How does a small protein grip a surface that mixes charged side chains, hydrophobic patches and a strand edge with backbone groups free to hydrogen-bond? That is the problem posed by this target, a bacterial HotDog ACOT-type domain-containing protein, to a 71-residue minibinder. All structures and effects on binding here are computed, and none has been tested by experiment.

Target sequence: MKRKNESKKGPDTEVRGKPVSASRSEMTEIVLPAQTNPLGKLLGGQVMHFVDMAAALAAHRHSNSYVVTASVDYIDFRNPVNLGEIVTLKSQVNRVFHTSMEVGVEVYSENMLTGEHKHTTTAYVTFVAIDEHTKKPKLVPPLILKTAEERRRFREAAERRKTRLALRYGK

Starting binder: MDLEDLGRRARRVLRRFMNKHFGDGSVKFEDVSLFIIDEGDSVEIEVEFNDVSVPEELVRELREELDRLLQ

Predicted starting complex, target first:
Amino acid sequence: MKRKNESKKGPDTEVRGKPVSASRSEMTEIVLPAQTNPLGKLLGGQVMHFVDMAAALAAHRHSNSYVVTASVDYIDFRNPVNLGEIVTLKSQVNRVFHTSMEVGVEVYSENMLTGEHKHTTTAYVTFVAIDEHTKKPKLVPPLILKTAEERRRFREAAERRKTRLALRYGK
Amino acid sequence: MDLEDLGRRARRVLRRFMNKHFGDGSVKFEDVSLFIIDEGDSVEIEVEFNDVSVPEELVRELREELDRLLQ
């Protein structure tokens, strides 16, 4: 029998870093009649639900923890999704802070009959990682950036946080 | 190189630095972003202070400690 003398640290025990690719997630849904308005368009509330689910997947994969939503920013609800179309949601962690992270979600539709693809919306969801035992915020892994696009998303997430805080506190 | 472990070690350096110089909470951990840039032929450890002022000498101290990890 071997017993390990593990270094027990408080809730801020440092964790291994992760590349953006470790959080990259994809979710695919078929639009059903119950999810549409009388004009056959996917309900906005249903899009929000899909976004929340896709974003949580990426946040969970990065942090390996439970997460709680702190904020949601939606940009560009320009292309409605029709009954019978496929919705694809692609997500990844854009930036980490300490116990929080921003996840980007891109939403696409695909017409199964024509093969046409459209970008429907972009959303940014901020999560706080939660220790399931203590129920307190926990440290998220540092991010490893490998591509110019990942660096761009990382930089832009800082600007969204700055804007969000300014609006909240009048700055 | 093991970039994931480098991230862990870099975060430990940052934690010690923050506790040493900002234990009073004047700069919070959420005000600091630490990240790794992997360009294939080079690796950088970067730190950003989000919307807070930190004396340049302290920033230099932190960057020197982080650079030692890259040996």
């Amino acid at each position: 029998m071997k017993r390990k003398n593990e270094s027990k640290k408080g809730p801020d025990t440092e964790v291994r870093g992760k590349p953006v690719s470790a959080s990259r997630s994809e979710m695919t849904e078929i639009v059903l009649p119950a999810q549409t308005n009388p004009l056959g368009k996917l309900l906005g509330g249903q899009v929000m639900h899909f976004v929340d689910m896709a974003a949580a997947l990426a946040a969970h994969r990065h942090s390996n923890s439970y997460v709680v939503t702190a904020s949601v920013d939606y940009i560009d609800f320009r292309n409605p999704v029709n009954l019978g179309e496929i919705v694809t949601l692609k997500s990844q962690v854009n930036r980490v802070f300490h116990t929080s992270m921003e996840v980007g979600v891109e939403v696409y539709s695909e017409n199964m009959l024509t093969g046409e693809h459209k970008h429907t919306t972009t959303a940014y969801v901020t999560f706080v990682a939660i220790d399931e035992h203590t129920k307190k915020p926990k440290l998220v892994p540092p991010l490893i950036l490998k591509t110019a696009e990942e660096r761009r998303r990382f930089r832009e997430a800082a600007e969204r946080r700055k804007t969000r805080l300014a609006l909240r506190y009048g700055k | 190189m093991d970039l994931e472990d480098l991230g862990r070690r870099a975060r430990r350096v940052l934690r010690r630095f923050m506790n040493k110089h900002f234990g009073d909470g004047s700069v919070k951990f959420e005000d600091v972003s630490l990240f790794i840039i992997d360009e294939g032929d080079s690796v950088e450890i970067e730190v950003e202070f989000n919307d807070v002022s930190v004396p340049e000498e302290l920033v230099r101290e932190l960057r020197e400690e982080l650079d030692r990890l890259l040996q």

Every mutation is in the binder. Each candidate is made from, and compared with, the best design so far, called the baseline.

## Position 2

Asp2, in the binder's opening loop, forms a salt bridge with target Arg16. What happens with phenylalanine in place of Asp2?

Result: The candidate comes out far behind in the prediction, with no reliable bound arrangement. Losing the charge that pairs with arginine is a plausible cause.

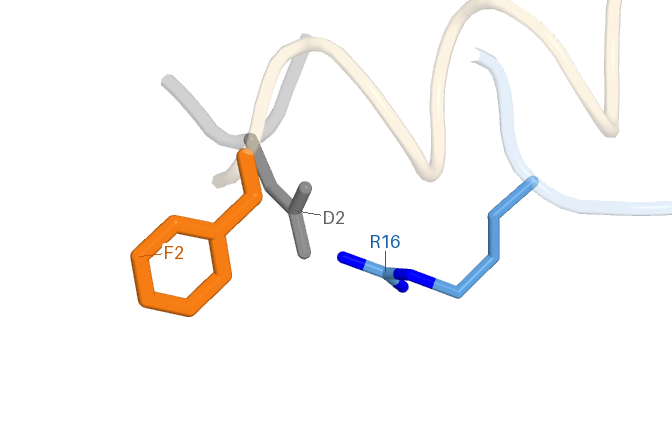
Phenylalanine in place of Asp2 near target Arg16, overlaid on the baseline pose, with the old side chain gray, the new orange and the target blue. Only one of the repeated predictions is pictured each time, with dashes for its possible hydrogen bonds; the discussion ignores those that don't recur across predictions.

## Positions 29, 37 and 38

Loop residue Phe29 rests against target His98. On the first strand, Ile37 meets target Arg151, while Asp38 pairs backbones with target Leu145 and touches Lys146. What follows from threonine in place of Phe29, tyrosine in place of Ile37 and isoleucine in place of Asp38?

Result: The prediction puts this candidate far behind. Its placement is uncertain, so no single mutation can be blamed.

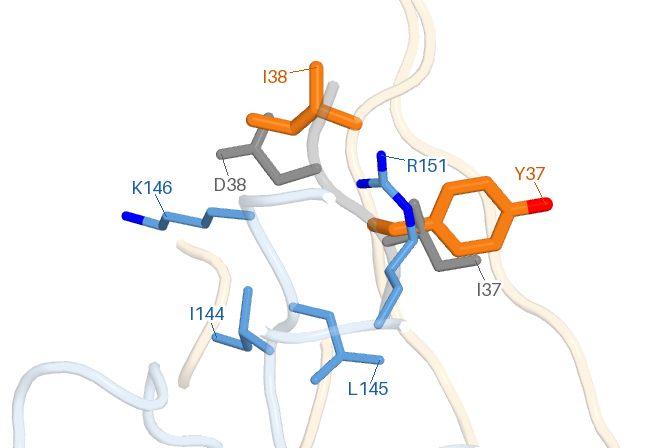
Tyr37 and Ile38, overlaid on the baseline pose, near target Leu145, Lys146 and Arg151.

## Positions 29, 30 and 51

In the binder's loops, Phe29 and Glu30 touch target His98, Glu30 hydrogen-bonds to target Thr99 and Ser100, and Asp51 meets target Lys162. What about proline in place of Phe29, aspartate in place of Glu30 and glycine in place of Asp51?

Result: It comes out far behind, without a dependable modelled complex. Proline restricts a backbone and glycine loosens it, so the loops may change shape.

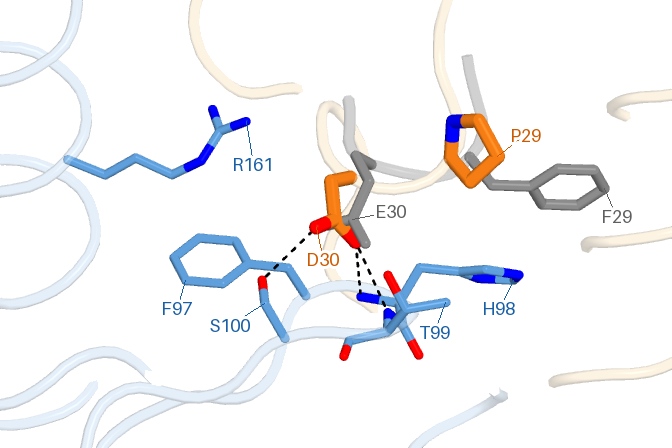
Pro29 and Asp30 with target His98, Thr99 and Ser100.

## Position 3

Leu3, on the first helix, lies against target Ile144. How does glutamine in place of Leu3 fare?

Result: Glutamine falls behind in the prediction. It only grazes target Ile144 and Lys146, suggesting that a polar amide covers this hydrophobic spot less well.

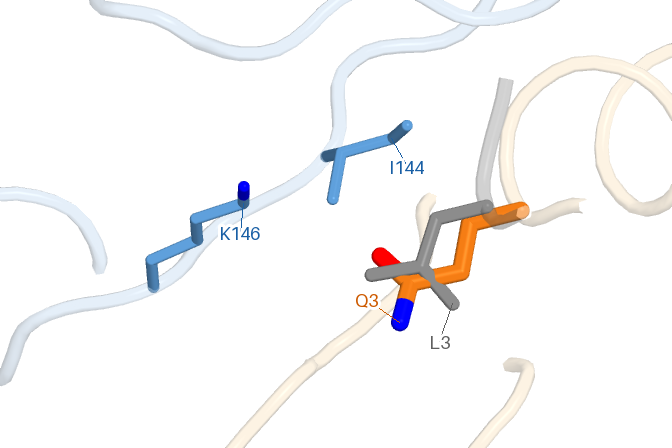
Gln3 with target Ile144 and Lys146.

## Position 36

Ile36 makes backbone hydrogen bonds with target Leu143 and Leu145 and sits against Ile144 between them. What does tyrosine in place of Ile36 do?

Result: The candidate lands far behind, with no trustworthy predicted fit. Beta-branched isoleucine suits a strand, and a bulky ring may disturb the pairing.

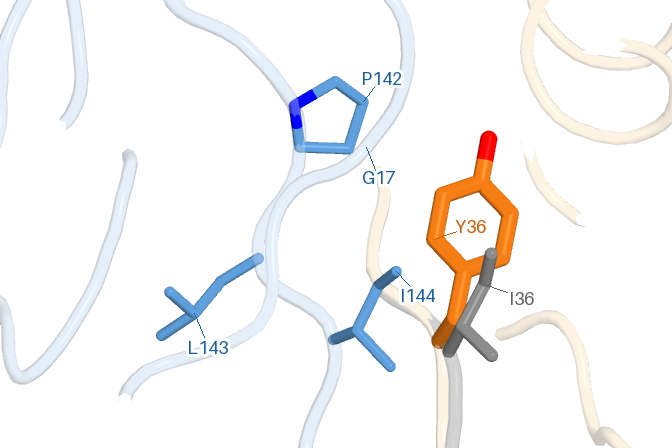
Tyr36 with target Gly17, Pro142, Leu143 and Ile144.

## Positions 4, 7 and 35

Helical Glu4 forms a salt bridge with target Arg16 and a backbone hydrogen bond with Gly17. Binder Gly7 skims target Val15, Gly17 and Pro142, and strand residue Phe35 covers target Leu145 and Phe154. What comes of proline in place of Glu4, leucine in place of Gly7 and tyrosine in place of Phe35?

Result: Together they come out far behind, and no convincing complex is predicted. Proline lacks both the charge and a backbone NH, and leucine may crowd the helix face, but these effects are not separated here.

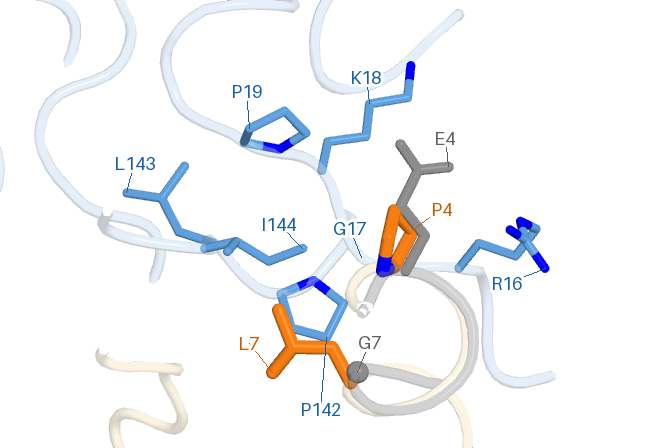
Pro4 and Leu7, overlaid on the baseline pose, near target Arg16, Gly17 and Pro142.

## Position 5

Asp5, on the first helix, pairs with target Arg16. What changes with glutamate in place of Asp5?

Result: This candidate comes out ahead in the prediction and becomes the baseline. The salt bridge remains, while binder Arg8 gains a hydrogen bond to the backbone of target Glu14 and binder Arg11 a salt bridge to its side chain. The extra methylene may let the helix settle more comfortably.

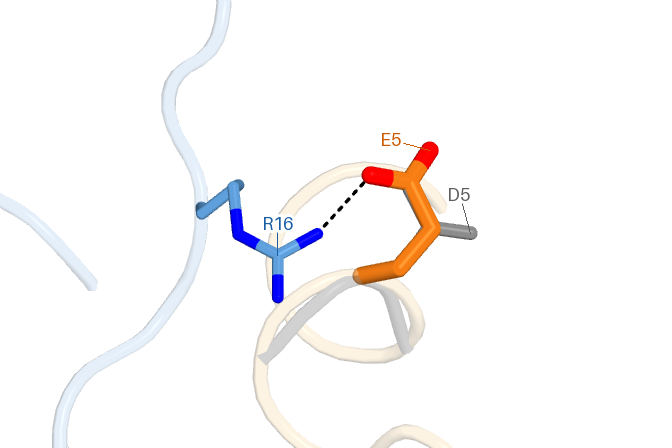
Glu5 with target Arg16.

## Positions 4, 8 and 30

Glu4 holds target Arg16 and Gly17, Arg8 lies along target Glu14 to Arg16, and Glu30 engages the target loop from Phe97 to Ser100. What about leucine in place of Glu4, alanine in place of Arg8 and isoleucine in place of Glu30?

Result: The prediction leaves it far behind and cannot place it securely. Removing polar side chains from separate parts of the interface probably adds up.

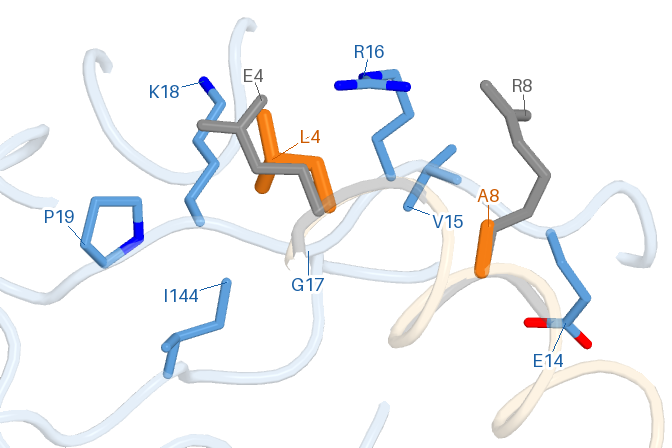
Leu4 and Ala8, overlaid on the baseline pose, near target Glu14, Arg16 and Gly17.

## Position 30

Glu30 touches target Phe97 and His98 and hydrogen-bonds to Thr99, Ser100 and Arg161. How does aspartate in place of Glu30 fare alone?

Result: It comes out behind in the prediction. Asp30 bonds to the backbone of target His98 and keeps Arg161, but loses Thr99 and Ser100. In this setting, the shorter acid seems to reach them poorly.

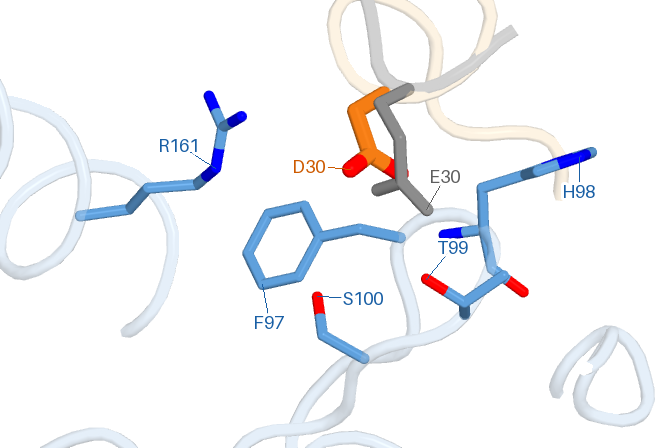
Asp30 with target Phe97 to Ser100 and Arg161.

## Positions 28, 30 and 35

Loop residue Lys28 has no lasting target contact, Glu30 holds the same target loop, and Phe35 covers target Leu145 and Phe154. What happens with aspartate in place of Lys28, aspartate in place of Glu30 and alanine in place of Phe35?

Result: The combination comes out ahead in the prediction, and all three mutations enter the baseline. Asp30 now hydrogen-bonds to target Thr99 as well as His98 and Arg161, and Ala35 retains both hydrophobic partners. Since Asp30 alone falls behind, the accompanying mutations apparently offset its cost or change its fit.

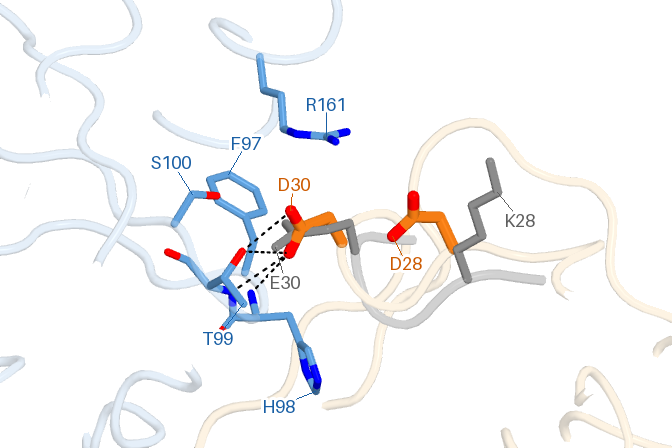
Asp28 and Asp30, with target Phe97 to Ser100 and Arg161.

## Position 46

Glu46, on the second strand, just brushes target Phe154. What does aspartate in place of Glu46 do?

Result: The prediction is about level, and the baseline stays. Asp46 brushes the same ring, so side-chain length probably matters little here.

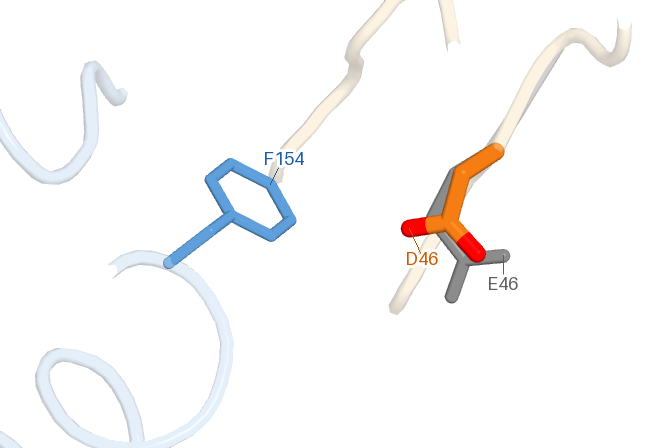
Asp46 with target Phe154.

## Position 35

Ala35 sits against target Leu145 and Phe154. What about tyrosine in place of Ala35?

Result: Tyrosine comes out behind in the prediction. It keeps both partners, while binder Arg12 loses contact with target Glu14. Bulk or a poorly accommodated hydroxyl may matter, though the contacts do not settle it.

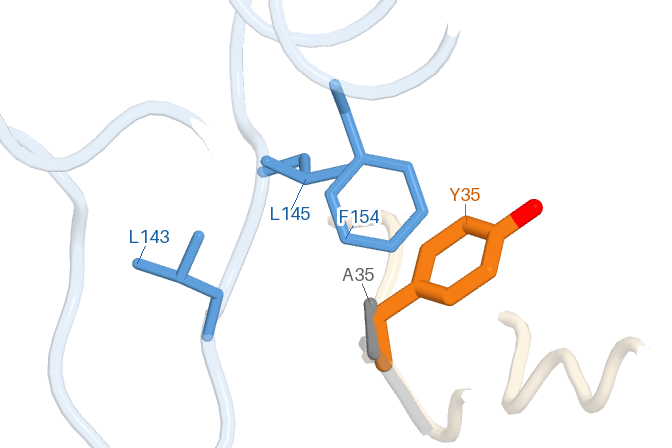
Tyr35 with target Leu143, Leu145 and Phe154.

## Positions 8, 15 and 29

Arg8 lies along target Glu14 to Arg16, helical Arg15 pairs with that glutamate, and Phe29 meets target His98. What follows from lysine in place of Arg8, leucine in place of Arg15 and leucine in place of Phe29?

Result: The candidate roughly ties in the prediction and is not kept. Lys8 and Leu29 preserve the packing, but the hydrogen bond and salt bridge from positions 8 and 15 disappear. Binder Arg11 moves from target Glu14 to His98 and binder Arg12 pairs with Glu14, perhaps compensating.

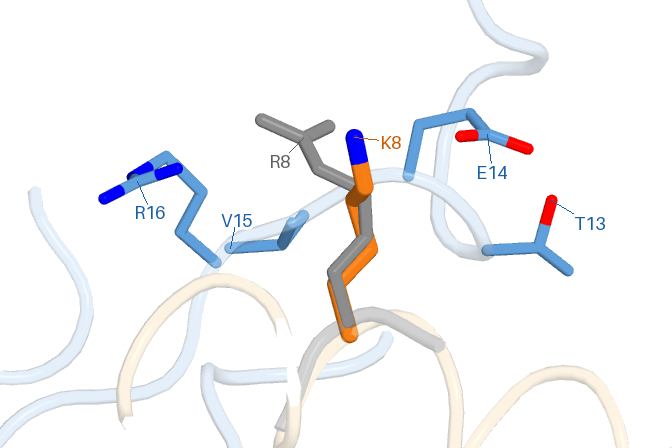
Lys8 with target Thr13 to Arg16.

## Positions 7, 50 and 51

Gly7 skims target Gly17 and Pro142, loop residue Asn50 grazes target Arg95 and Phe97, and Asp51 meets target Lys162. What comes of alanine in place of Gly7, valine in place of Asn50 and glycine in place of Asp51?

Result: The prediction puts the trio ahead, making it the baseline. Ala7 rests on target Pro142, and Val50 nestles among target Phe97, Ala158, Arg161 and Lys162, while Gly51 makes little contact. Binder Asp30 and Glu48 gain salt bridges to target Arg161 and Lys162, respectively. Added nonpolar packing probably helps, but the credit belongs to the set.

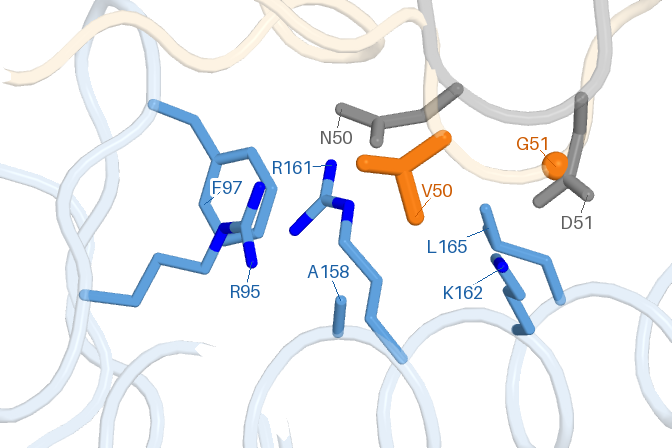
Val50 and Gly51 with target Phe97, Ala158, Arg161, Lys162 and Leu165.

## Positions 8, 11 and 35

Arg8 lines target Glu14 to Arg16, helical Arg11 pairs with target Glu14 and bonds to the Val140 backbone, and Ala35 meets target Leu145 and Phe154. How do methionine in place of Arg8, glutamine in place of Arg11 and leucine in place of Ala35 fare?

Result: They come out far behind in the prediction. Most packing and the Val140 bond survive, but salt bridges from binder positions 11, 30 and 48 are lost. Reduced charge pairing may contribute, as may bulk at 35.

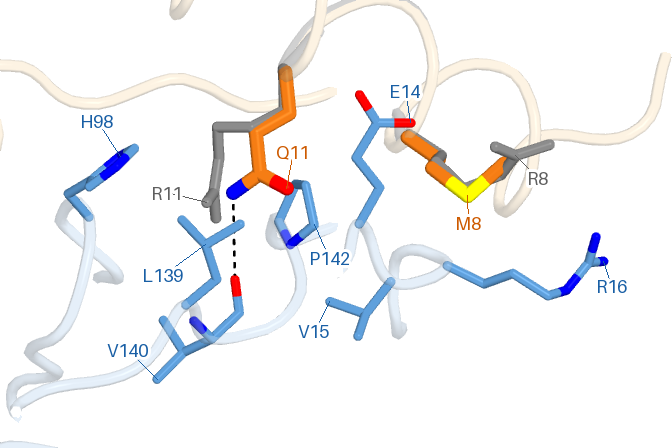
Met8 and Gln11 with target Glu14, Arg16, Val140 and Pro142.

## Positions 15, 29 and 37

Arg15 pairs with target Glu14, Phe29 touches target His98, and Ile37 meets target Arg151. What happens with tyrosine in place of each?

Result: The candidate falls behind in the prediction. All three rings find contacts, and Tyr15 hydrogen-bonds to target His98. Yet binder positions 11, 15 and 30 lose salt bridges, which may outweigh the added packing.

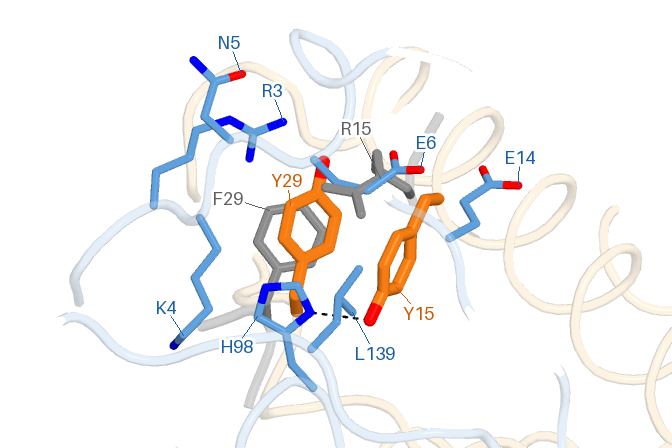
Tyr15 and Tyr29 with target Glu6, Glu14, His98 and Leu139.

## Position 7

Ala7 rests on target Pro142. What does leucine in place of Ala7 do?

Result: Leucine comes out far behind in the prediction. It still touches Pro142, but binder Asp2 loses target Arg16, and binder Glu4 loses its bond to target Gly17 and its contact with Ile144. The larger side chain probably levers the start of the helix away.

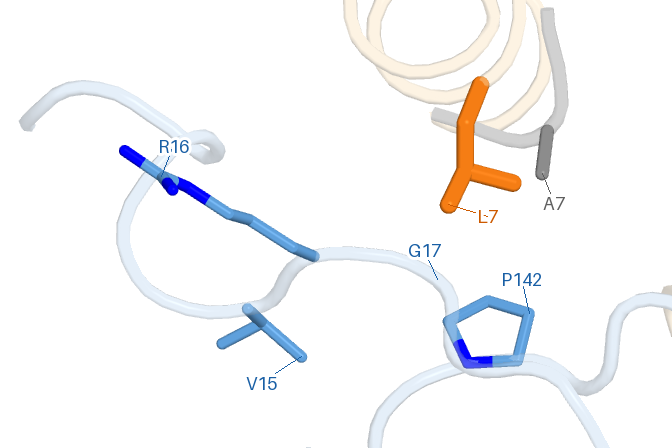
Leu7 with target Val15, Arg16, Gly17 and Pro142.

## Positions 15, 48 and 50

Arg15 pairs with target Glu14, second-strand Glu48 bridges target Arg95 and Lys162, and Val50 sits by target Phe97 and Ala158. What about isoleucine in place of Arg15, phenylalanine in place of Glu48 and aspartate in place of Val50?

Result: In the prediction this candidate ends far behind, and the binder shifts. Ile15 finds target His98 and Leu139, Phe48 target Phe154, and Asp50 target Arg95. These contacts apparently cannot replace the lost salt bridges and valine packing.

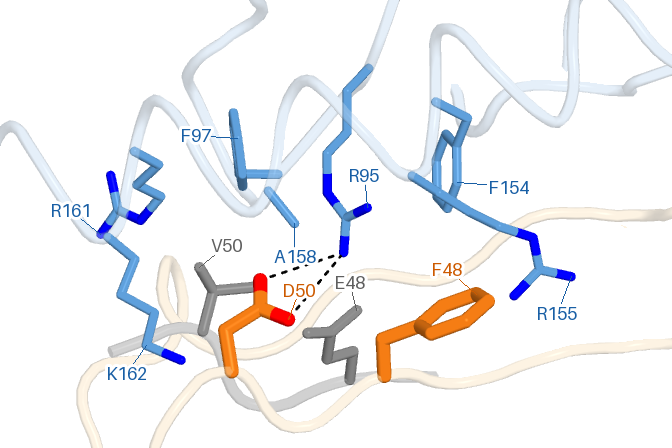
Phe48 and Asp50 with target Arg95, Phe97, Phe154 and Lys162.

## What the target wants

The best design is the candidate mutated at positions 7, 50 and 51. It carries Glu5, Ala7, Asp28, Asp30, Ala35, Val50 and Gly51, and comes out far ahead of the start in the prediction, with a confidently modelled interface.

Final binder: MDLEELARRARRVLRRFMNKHFGDGSVDFDDVSLAIIDEGDSVEIEVEFVGVSVPEELVRELREELDRLLQ

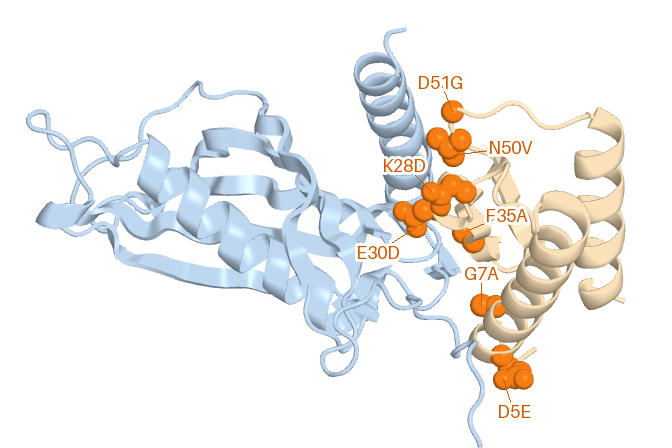
The final complex, with the target pale blue, the binder pale orange and side chains that differ from the start as orange spheres.

On the binder's first helix, the predictions favor acids at 2, 4 and 5 facing target Arg16, with glutamate preferred at 5, and arginines farther along facing target Asp12 and Glu14. They also favor hydrophobic leucine at 3 and a small residue at 7.

Along the first strand, they favor Ile36, with the backbones of 36 and 38 paired to the target's strand edge. Evidence from combined mutations supports alanine at 35, an acid at 30 that reaches target Thr99, glutamate at 48 between target Arg95 and Lys162, and valine at 50.

The predictions argue against leucine at 7, tyrosine at 35 or 36, and, in most cases, trading a paired charge for a hydrophobic side chain. Added packing appears to help where it fits without displacing the surrounding polar contacts.